# Fitting a nanobody to a NIPSNAP family protein from Dickeya

A methionine on one of its helices marks the site where this Dickeya NIPSNAP family protein, our target, meets a nanobody. The site combines that flexible, oily side chain with other nonpolar residues, strand backbone and scattered charges.

Target sequence: MMSVFQLRTYTLKTAAAASQYAEIWYRHIESLKLFHIATHGVFRPQENDRQVVALVSYADGVDIQATTLAYMSSDAFHADMAGFEMAMIENVEETQLVALPASPLQ

Starting nanobody sequence: DVQLVESGGGLVQPGGSLRLSCVASGFTFMYFIMGWVRQAPGKGLEWVSEIFGGRDISYADSVKGRFAISRDNAKNTLYLQMNRLKPEDTAVYYCARGEIRLGLFDYAGQGTQVTVSS

In silico complex, binder last:
């Protein structure tokens, strides 16, 4: 059984919005578990103060788009996002990743 | 570059139907609230409908029960099925990205004309 990894880079319209969104990710770490999505790290790029980066994984064989859609439709997601203007998210980039043999993350 | 391209407008008789489409590019479509606004001749923008995720759908009172918004995330396409059209529905319809009901949208297309007339 092999996890499928996804690196997500969120670009926010302002640095203040990126700071708010970074704090939302503390809640996302827990709420994502309800959908069997593991968070391996959440990061701020040192040279771009408008971004938040998250590394997550899904169980092998999971329909990633369907799972992400279900999560974003959930009460848990809406609770995490309370008070945040979704319009402040300017861009979301995704990269799908498969761990190499012997990678510390599997 | 974000692009939103509407299509499917036209001239239709009262009681008729039209289906509008909006093809999106330049962003990861499924993560964003999408919706429709319209502008009737000589009037301001009126919010019509918006959709986020699989269940967050809302409509203006004037179109509830007649219009149905949907999206196909695999095709990066937003739809508006408009049934039982009335002359009051005559407007340019714009596809928009953002919190459209609150007027907080950051991109809109060029619009597609819908004319409901005998």
């Amino acid at each position: 059984m092999m996890s499928v990894f996804q690196l997500r880079t969120y670009t926010l319209k302002t640095a203040a919005a990126a700071s708010q969104y970074a704090e939302i990710w503390y809640r996302h770490i827990e709420s994502l578990k309800l959908f069997h999505i593991a968070t391996h790290g959440v990061f701020r790029p040192q040279e771009n103060d408008r971004q938040v980066v998250a590394l997550v994984s899904y169980a092998d064989g999971v329909d990633i788009q369907a799972t992400t859609l279900a999560y974003m439709s959930s009460d848990a997601f809406h609770a995490d996002m309370a008070g945040f203007e979704m319009a402040m998210i300017e861009n979301v980039e995704e990269t799908q990743l498969v761990a190499l043999p012997a990678s510390p993350l599997q | 570059d974000v692009q939103l391209v509407e299509s499917g407008g036209g001239l239709v008789q009262p009681g008729g139907s039209l289906r509008l489409s909006c093809v999106a590019s330049g962003f990861t479509f499924m993560y964003f609230i999408m919706g429709w606004v319209r502008q009737a001749p000589g009037k301001g923008l009126e919010w019509v409908s918006e959709i986020f995720g699989g269940r967050d759908i809302s409509y203006a009172d004037s179109v509830k029960g007649r219009f149905a918004i949907s999206r196909d995330n695999a095709k990066n396409t937003l739809y508006l099925q408009m049934n039982r059209l009335k002359p009051e529905d005559t407007a340019v319809y714009y596809c928009a990205r953002g919190e459209i009901r609150l007027g907080l949208f950051d991109y809109a297309g060029q619009g597609t004309q819908v004319t409901v007339s005998s």

Every effect described here rests on a computer's assessment of a predicted interface, so neither structures nor outcomes are measured. Numbering runs sequentially along each chain and follows no antibody scheme.

In the starting model, target Met72 lies against binder Met30, Tyr31 and Phe52. Each trial makes replacements in the binder and is compared with the parent sequence, the best design so far. Replacements are carried forward only where stated.

## Thr28Val, Ile33Leu, Glu99Leu and Asp106Ser

What happens when Thr28Val, Ile33Leu, Glu99Leu and Asp106Ser make the binder less polar? The predicted effect is strongly negative. In the parent sequence, Thr28 hydrogen-bonds to the backbone of target Val92, Ile33 rests on target Met86, and Asp106 forms a salt bridge with target Lys13. Losing those polar links may outweigh any relief from removing Glu99's charge near target Glu85, but the variant cannot be placed reliably.

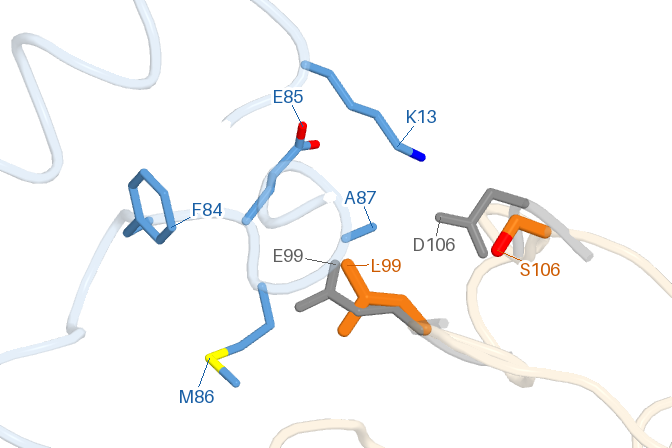
Glu99Leu and Asp106Ser are overlaid on the parent pose, with old side chains gray, new ones orange, and target residues, including Lys13 and Glu85, blue. The close-ups each come from a single predicted structure, whose polar contacts are dashed; the text follows the consensus of the predictions, so the two can differ.

## Met30Thr and Gly53Tyr

How does the design fare with Met30Thr and Gly53Tyr? It ranks far lower. Met30 lies across target Gln65, Thr68, Leu69 and Met72, while Gly53 only grazes target Leu69 and Ser73. Threonine may cover too little of this helix, or tyrosine may crowd it; the new model is too uncertain to say.

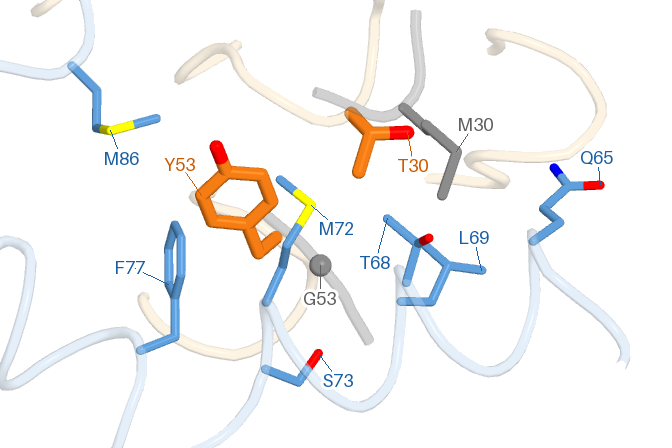
Gly53Tyr and Met30Thr appear with target Thr68, Leu69, Met72 and Ser73.

## Tyr31Ile, Arg55Gln, Glu99His and Asp106Tyr

What do Tyr31Ile, Arg55Gln, Glu99His and Asp106Tyr do together? They are predicted to destabilize the complex greatly. Isoleucine cannot reproduce Tyr31's hydrogen bond to target Glu94, and the charges that pair Arg55 with target Asp75 and Asp106 with target Lys13 disappear. Any of these losses could explain why no dependable arrangement emerges.

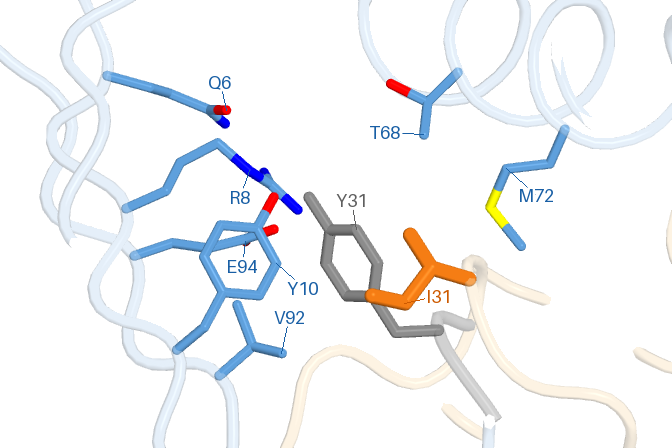
Tyr31Ile is shown among target Thr68, Met72, Val92 and Glu94.

## Tyr31Val and Phe52Trp

What if Tyr31Val removes one ring while Phe52Trp enlarges another? The variant ranks much lower. Tyr31 spans the target's helical Thr68 and Met72 and its strand residues Val92 and Glu94, and Phe52 nestles against target Met72, Phe77 and Met86. The new contacts are uncertain, but valine is plausibly too short or tryptophan too wide.

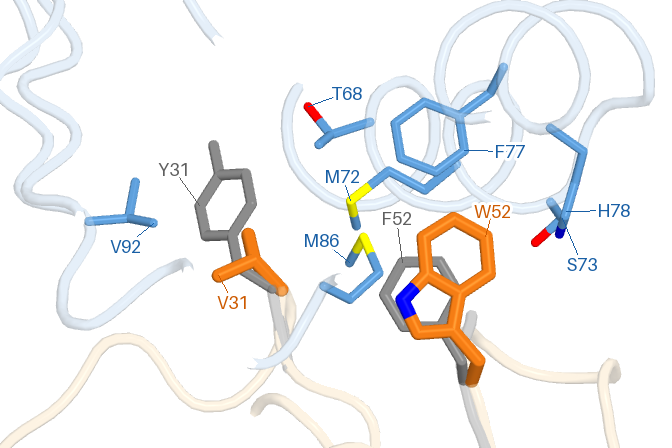
Tyr31Val and Phe52Trp are laid onto the parent pose beside target Met72, Phe77 and Met86.

## Phe27Asp, Phe52Tyr, Asp56Lys and Asp106Leu

Where do Phe27Asp, Phe52Tyr, Asp56Lys and Asp106Leu leave the design? It ranks far below the parent sequence. Tyrosine brings a hydroxyl to Phe52's oily surroundings, lysine replaces the aspartate that hydrogen-bonds to target His78, and leucine cannot pair with the charge of target Lys13. Without a trustworthy structure, each remains a possible cause.

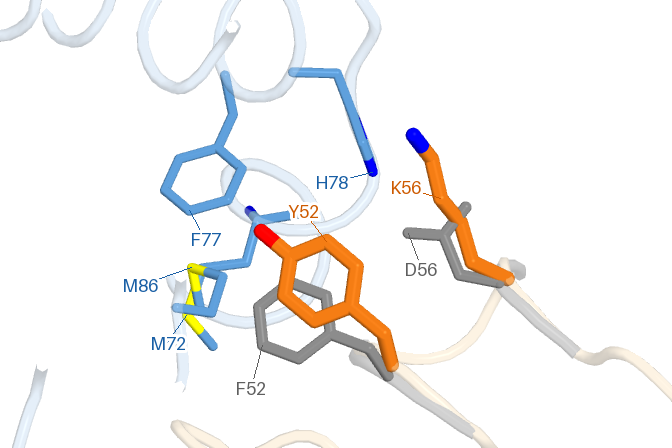
Phe52Tyr and Asp56Lys are superimposed on the parent pose near target Phe77 and His78.

## Phe27Asp, Tyr31Ile, Gly53Gln and Glu99Ile

Do Phe27Asp, Tyr31Ile, Gly53Gln and Glu99Ile help or hurt? Their predicted effect is large and negative. Phe27 only brushes target Asn91, and Gly53 is similarly peripheral, whereas Tyr31 joins the target's helix and strand. Its missing ring is a reasonable suspect, though the binder's placement is now unclear.

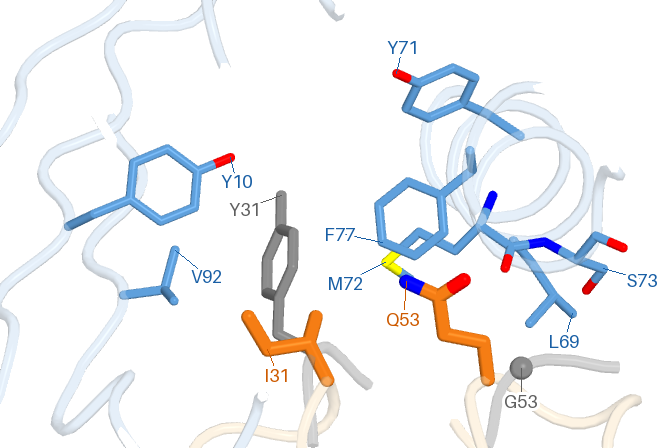
Tyr31Ile and Gly53Gln are set on the parent pose with target Leu69, Met72 and Val92.

## Thr28Val, Met30Thr, Phe52Trp and Gly53Thr

What follows from Thr28Val, Met30Thr, Phe52Trp and Gly53Thr? Marked destabilization is predicted. Valine lacks Thr28's hydrogen-bonding hydroxyl, and the side chains at 30 and 52, both partners of target Met72, change size. A disturbed fit around that methionine may be why the model finds no convincing position for the binder.

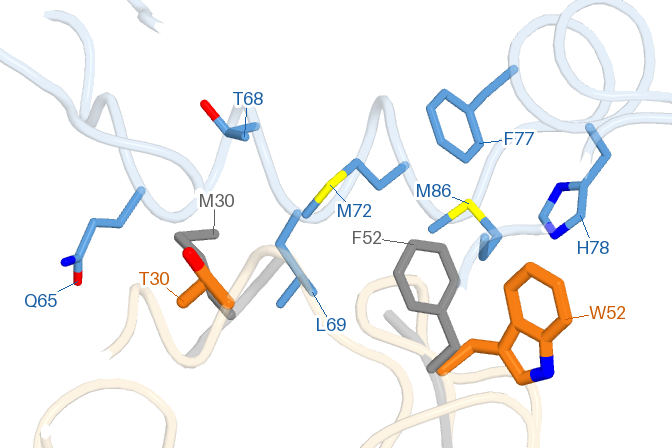
Phe52Trp and Met30Thr are overlaid on the parent pose around target Leu69, Met72 and Phe77.

## Ile33Leu, Gly53Asn, Arg55Glu and Leu104Lys

How does the complex respond to Ile33Leu, Gly53Asn, Arg55Glu and Leu104Lys? The predicted effect is sharply negative. Arg55 hydrogen-bonds to the backbone of target Ser73 and pairs with target Asp75, so glutamate would set acid against acid. That repulsion is an inference, since the variant's geometry is unresolved and other positions change too.

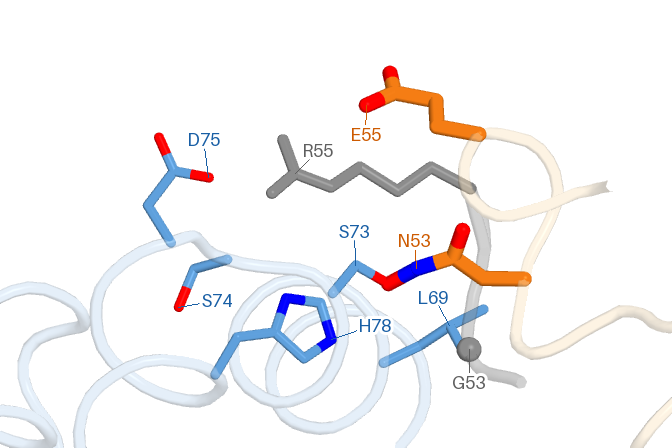
Arg55Glu and Gly53Asn appear beside target Ser73, Asp75 and His78.

## Thr28Asn and Met30Ile

What difference do Thr28Asn and Met30Ile make? The ranking is essentially unchanged, and the parent sequence stays. Asn28 trades the hydrogen bond to target Val92's backbone for one to target Glu94. Ile30 keeps target Gln65, Thr68 and Met72 but gives up Leu69. Each position seems to do similar work with a different side chain.

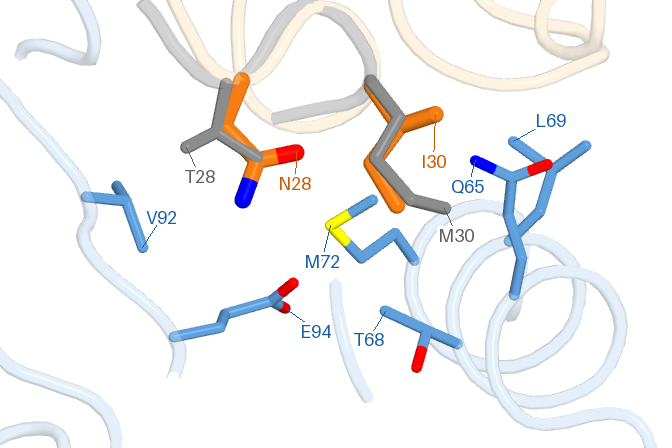
Met30Ile and Thr28Asn are shown with target Thr68, Met72, Val92 and Glu94.

## Tyr31Arg and Phe52Ser

What if Tyr31Arg and Phe52Ser exchange aromatic side chains for polar ones? The design ranks far lower. Both original rings lean on target Met72, and neither a charged arginine nor a small serine is likely to cover it as well. The model offers no reliable replacement contacts.

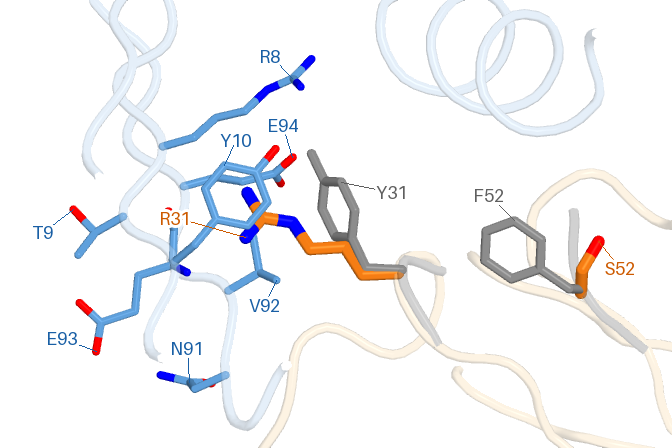
Tyr31Arg and Phe52Ser are placed on the parent pose with target Arg8, Tyr10 and Glu94.

## Phe32Arg, Gly54Arg, Glu99Asp and Leu104Lys

How does the extra positive charge of Phe32Arg, Gly54Arg and Leu104Lys play out alongside Glu99Asp? The set is predicted to destabilize the complex severely. Phe32 lies along target Ile89, Glu90, Asn91 and Val92, and arginine may be a poor substitute for its nonpolar ring. With the binding geometry in doubt, no single replacement can be blamed.

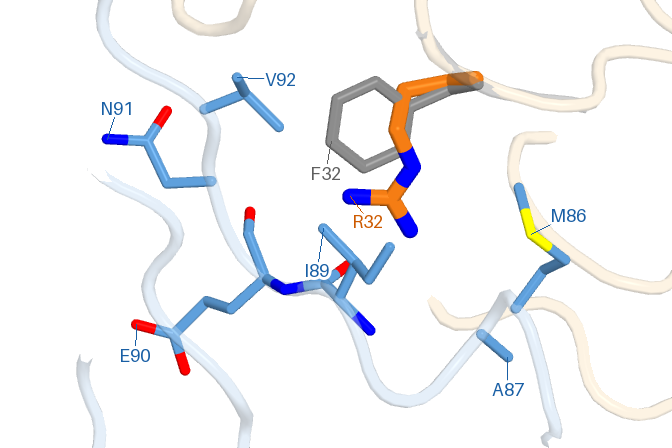
Phe32Arg is laid onto the parent pose beside target Ile89, Glu90, Asn91 and Val92.

## Tyr31Arg, Phe52Ser, Gly53Tyr and Gly54Lys

What becomes of Tyr31Arg and Phe52Ser when Gly53Tyr and Gly54Lys join them? The predicted effect is again strongly negative. A new ring at 53 apparently cannot make up for those removed from around target Met72, and the binder still has no well-defined placement.

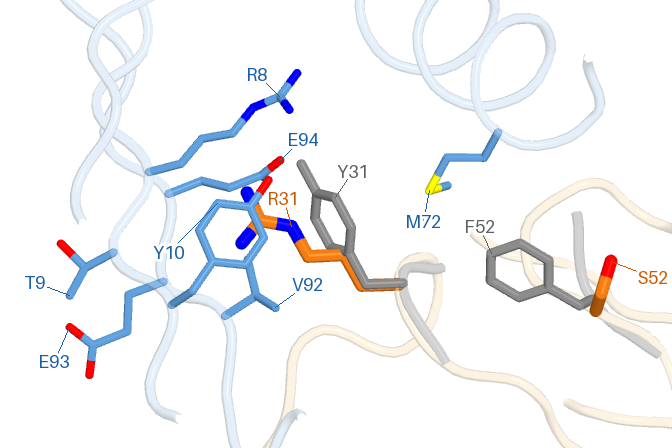
Tyr31Arg and Phe52Ser are superimposed on the parent pose with target Tyr10, Met72 and Val92.

## Gly53Tyr and Arg55Leu

Where does a variant with Gly53Tyr and Arg55Leu rank? It falls far below the parent sequence. Leucine cannot make Arg55's polar links to target Ser73 and Asp75, and tyrosine needs room that glycine does not. Either could matter, and the uncertain structure cannot separate them.

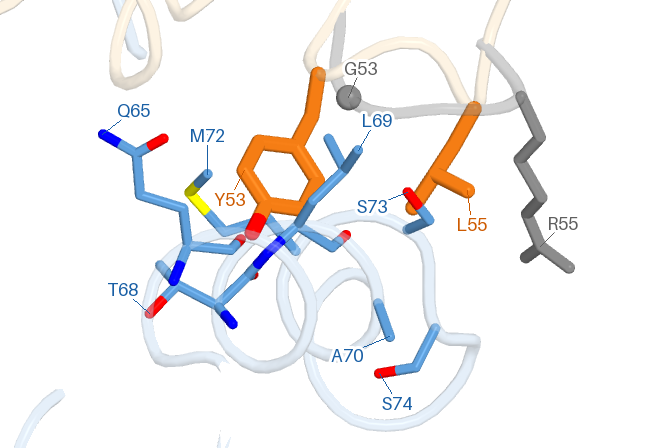
Arg55Leu and Gly53Tyr are overlaid on the parent pose near target Leu69, Met72 and Ser73.

## Tyr31His and Arg55His

How well do the histidines of Tyr31His and Arg55His serve? Together they are predicted to be highly destabilizing. Histidine can form hydrogen bonds, but it is shorter than either original and mostly uncharged. It may miss target Glu94 from position 31 or pair poorly with target Asp75 from 55, although no firm model shows this.

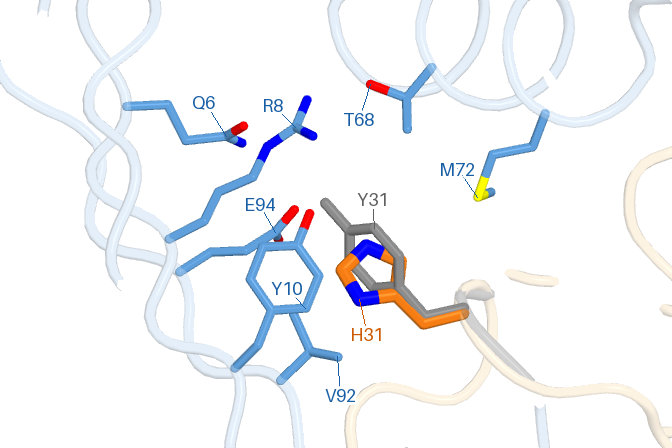
Tyr31His is set on the parent pose among target Met72, Val92 and Glu94.

## Thr28Asn and Ser58Tyr

What happens when Thr28Asn is paired with Ser58Tyr? The design ranks higher, and both replacements enter the parent sequence. Asn28 keeps the hydrogen bond to target Val92's backbone, settles against that residue and adds a hydrogen bond to target Glu94, as an amide with both donor and acceptor groups can. Position 58 has no consistent target contact before or after. Still, asparagine cannot take sole credit, since it brings no gain when paired with Met30Ile.

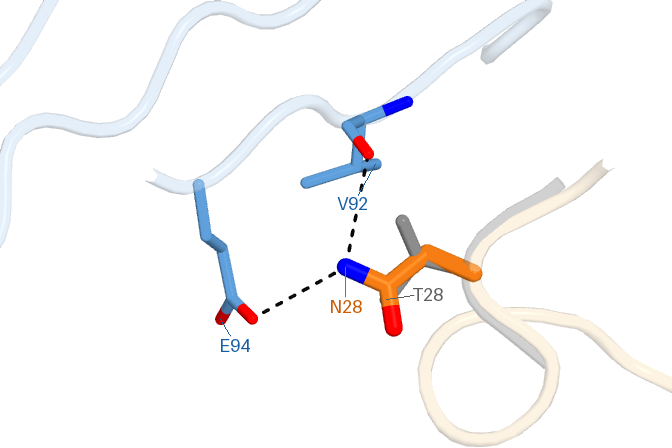
Thr28Asn appears with target Val92 and Glu94.

## Tyr31Trp, Gly54Glu, Tyr58His and Leu102Arg

How does the new parent sequence take Tyr31Trp, Gly54Glu, Tyr58His and Leu102Arg? The predicted effect is heavily negative. Trp31 retains tyrosine's partners and also reaches target Arg8 and Tyr10. Glu54 touches target Leu69 but loses glycine's backbone hydrogen bond to target Ser73. His58 makes no lasting contact, and Arg102 skims target Glu85. These contacts do not explain so large a drop.

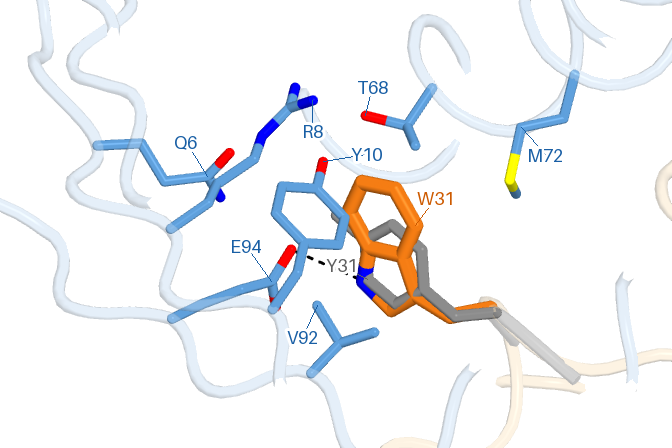
Tyr31Trp is shown among target Arg8, Tyr10, Met72 and Glu94.

## Asn28Trp, Met30Val, Phe52Ile and Asp106Trp

What comes of redistributing bulk through Asn28Trp, Met30Val, Phe52Ile and Asp106Trp? The variant ranks much lower. Trp28 spreads onto target Gln6, Arg8 and Thr68, but Val30 loses target Gln65, Ile52 leaves the nonpolar patch, and Trp106 meets target Lys13 without a salt bridge. The binder shifts, drawing its Tyr31 from target Thr68 and Glu94 toward Tyr10 and Met86. The new packing apparently fails to repay those losses.

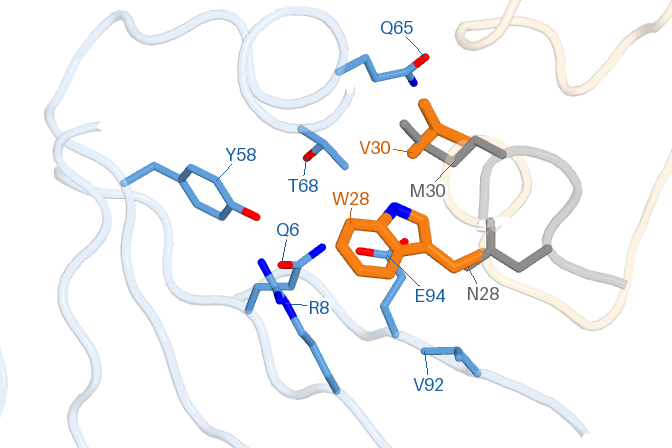
Asn28Trp and Met30Val appear with target Gln6, Arg8, Thr68 and Val92.

## Tyr31Val and Gly53Trp

What if Tyr31Val takes a ring from one loop and Gly53Trp adds one to another? The pair is predicted to destabilize the complex greatly. Valine probably cannot span target Met72 and Glu94 as Tyr31 does, and tryptophan may crowd target Leu69 and Ser73. The variant's own contacts cannot be assigned with confidence.

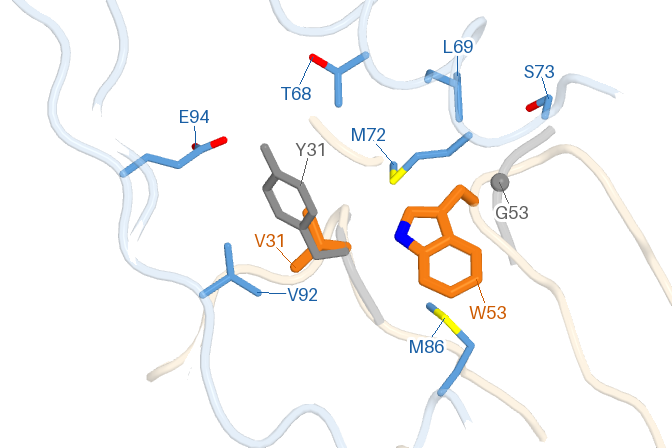
Tyr31Val and Gly53Trp are laid onto the parent pose near target Leu69, Met72 and Glu94.

## Met30Ile, Gly53Ser, Gly54Glu and Leu102Arg

What do Met30Ile, Gly53Ser, Gly54Glu and Leu102Arg add up to? The predicted effect is positive, and all four are kept. Ile30 holds target Gln65, Thr68 and Leu69 and adds Met72, which Met30 no longer covers in the current parent sequence. Ser53 rests against target Ser73, while Glu54 gives up the backbone hydrogen bond to it. Arg102 now lies against target Glu85, where its charge should be welcome.

Elsewhere, binder Asn73 meets target Leu69, and binder Asp106 adds packing against target Lys13. The gain may come from several small improvements in fit, none tested alone.

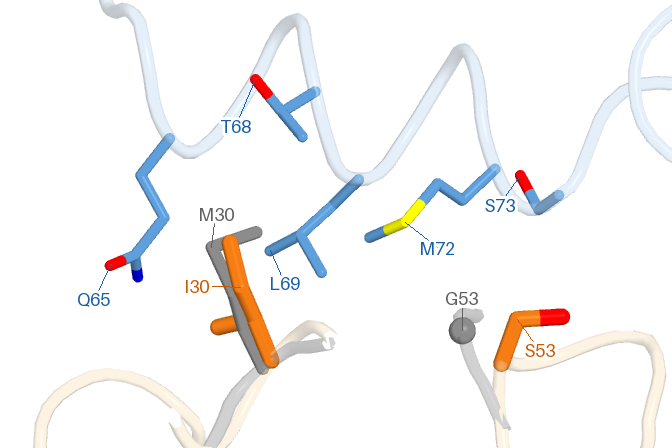
Met30Ile and Gly53Ser are shown with target Gln65, Leu69, Met72 and Ser73.

## What this target wants from a binder

The best design carries Thr28Asn, Met30Ile, Gly53Ser, Gly54Glu, Ser58Tyr and Leu102Arg. It ranks far higher than the starting nanobody, and its interface is predicted with confidence.

Its sequence: DVQLVESGGGLVQPGGSLRLSCVASGFNFIYFIMGWVRQAPGKGLEWVSEIFSERDIYYADSVKGRFAISRDNAKNTLYLQMNRLKPEDTAVYYCARGEIRRGLFDYAGQGTQVTVSS

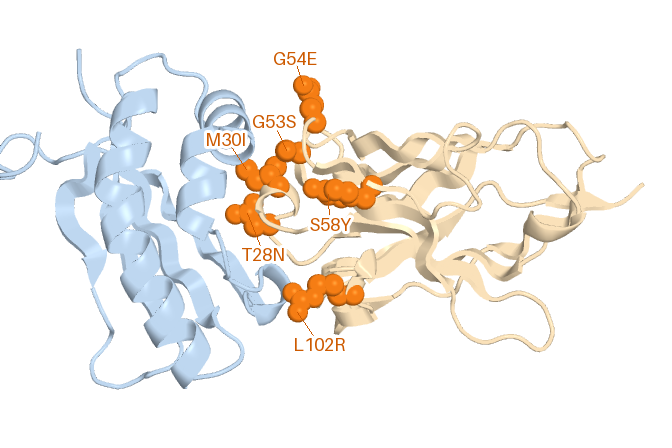
The whole final complex has the target in pale blue and the binder in pale orange, with side chains that differ from the start as orange spheres.

The predictions favor an aromatic core on the binder: Tyr31 spanning target Met72, Val92 and Glu94, Phe32 along target Ile89 to Val92, and Phe52 against target Met72, Phe77 and Met86. Nonpolar side chains complete it, with isoleucine or methionine at 30 and isoleucine at 33.

Around that core they favor matched polar partners. Binder Arg55 pairs with target Asp75, and binder Asp106 with target Lys13. The binder's Asn28, Asp56 and Arg97 hydrogen-bond to the target's Glu94, His78 and Glu90 backbone, respectively, and its Arg102 sits against target Glu85.

The predictions argue against replacing binder Tyr31, Phe52, Arg55 or Asp106, or putting anything larger than serine at 53. Every such variant ranks far lower, as does every one that replaces binder Glu99, despite its like-charged neighbor on the target. Because replacements always come in groups, these are patterns rather than isolated effects. Overall, the predictions favor keeping the rings and salt bridges while adjusting the positions around them.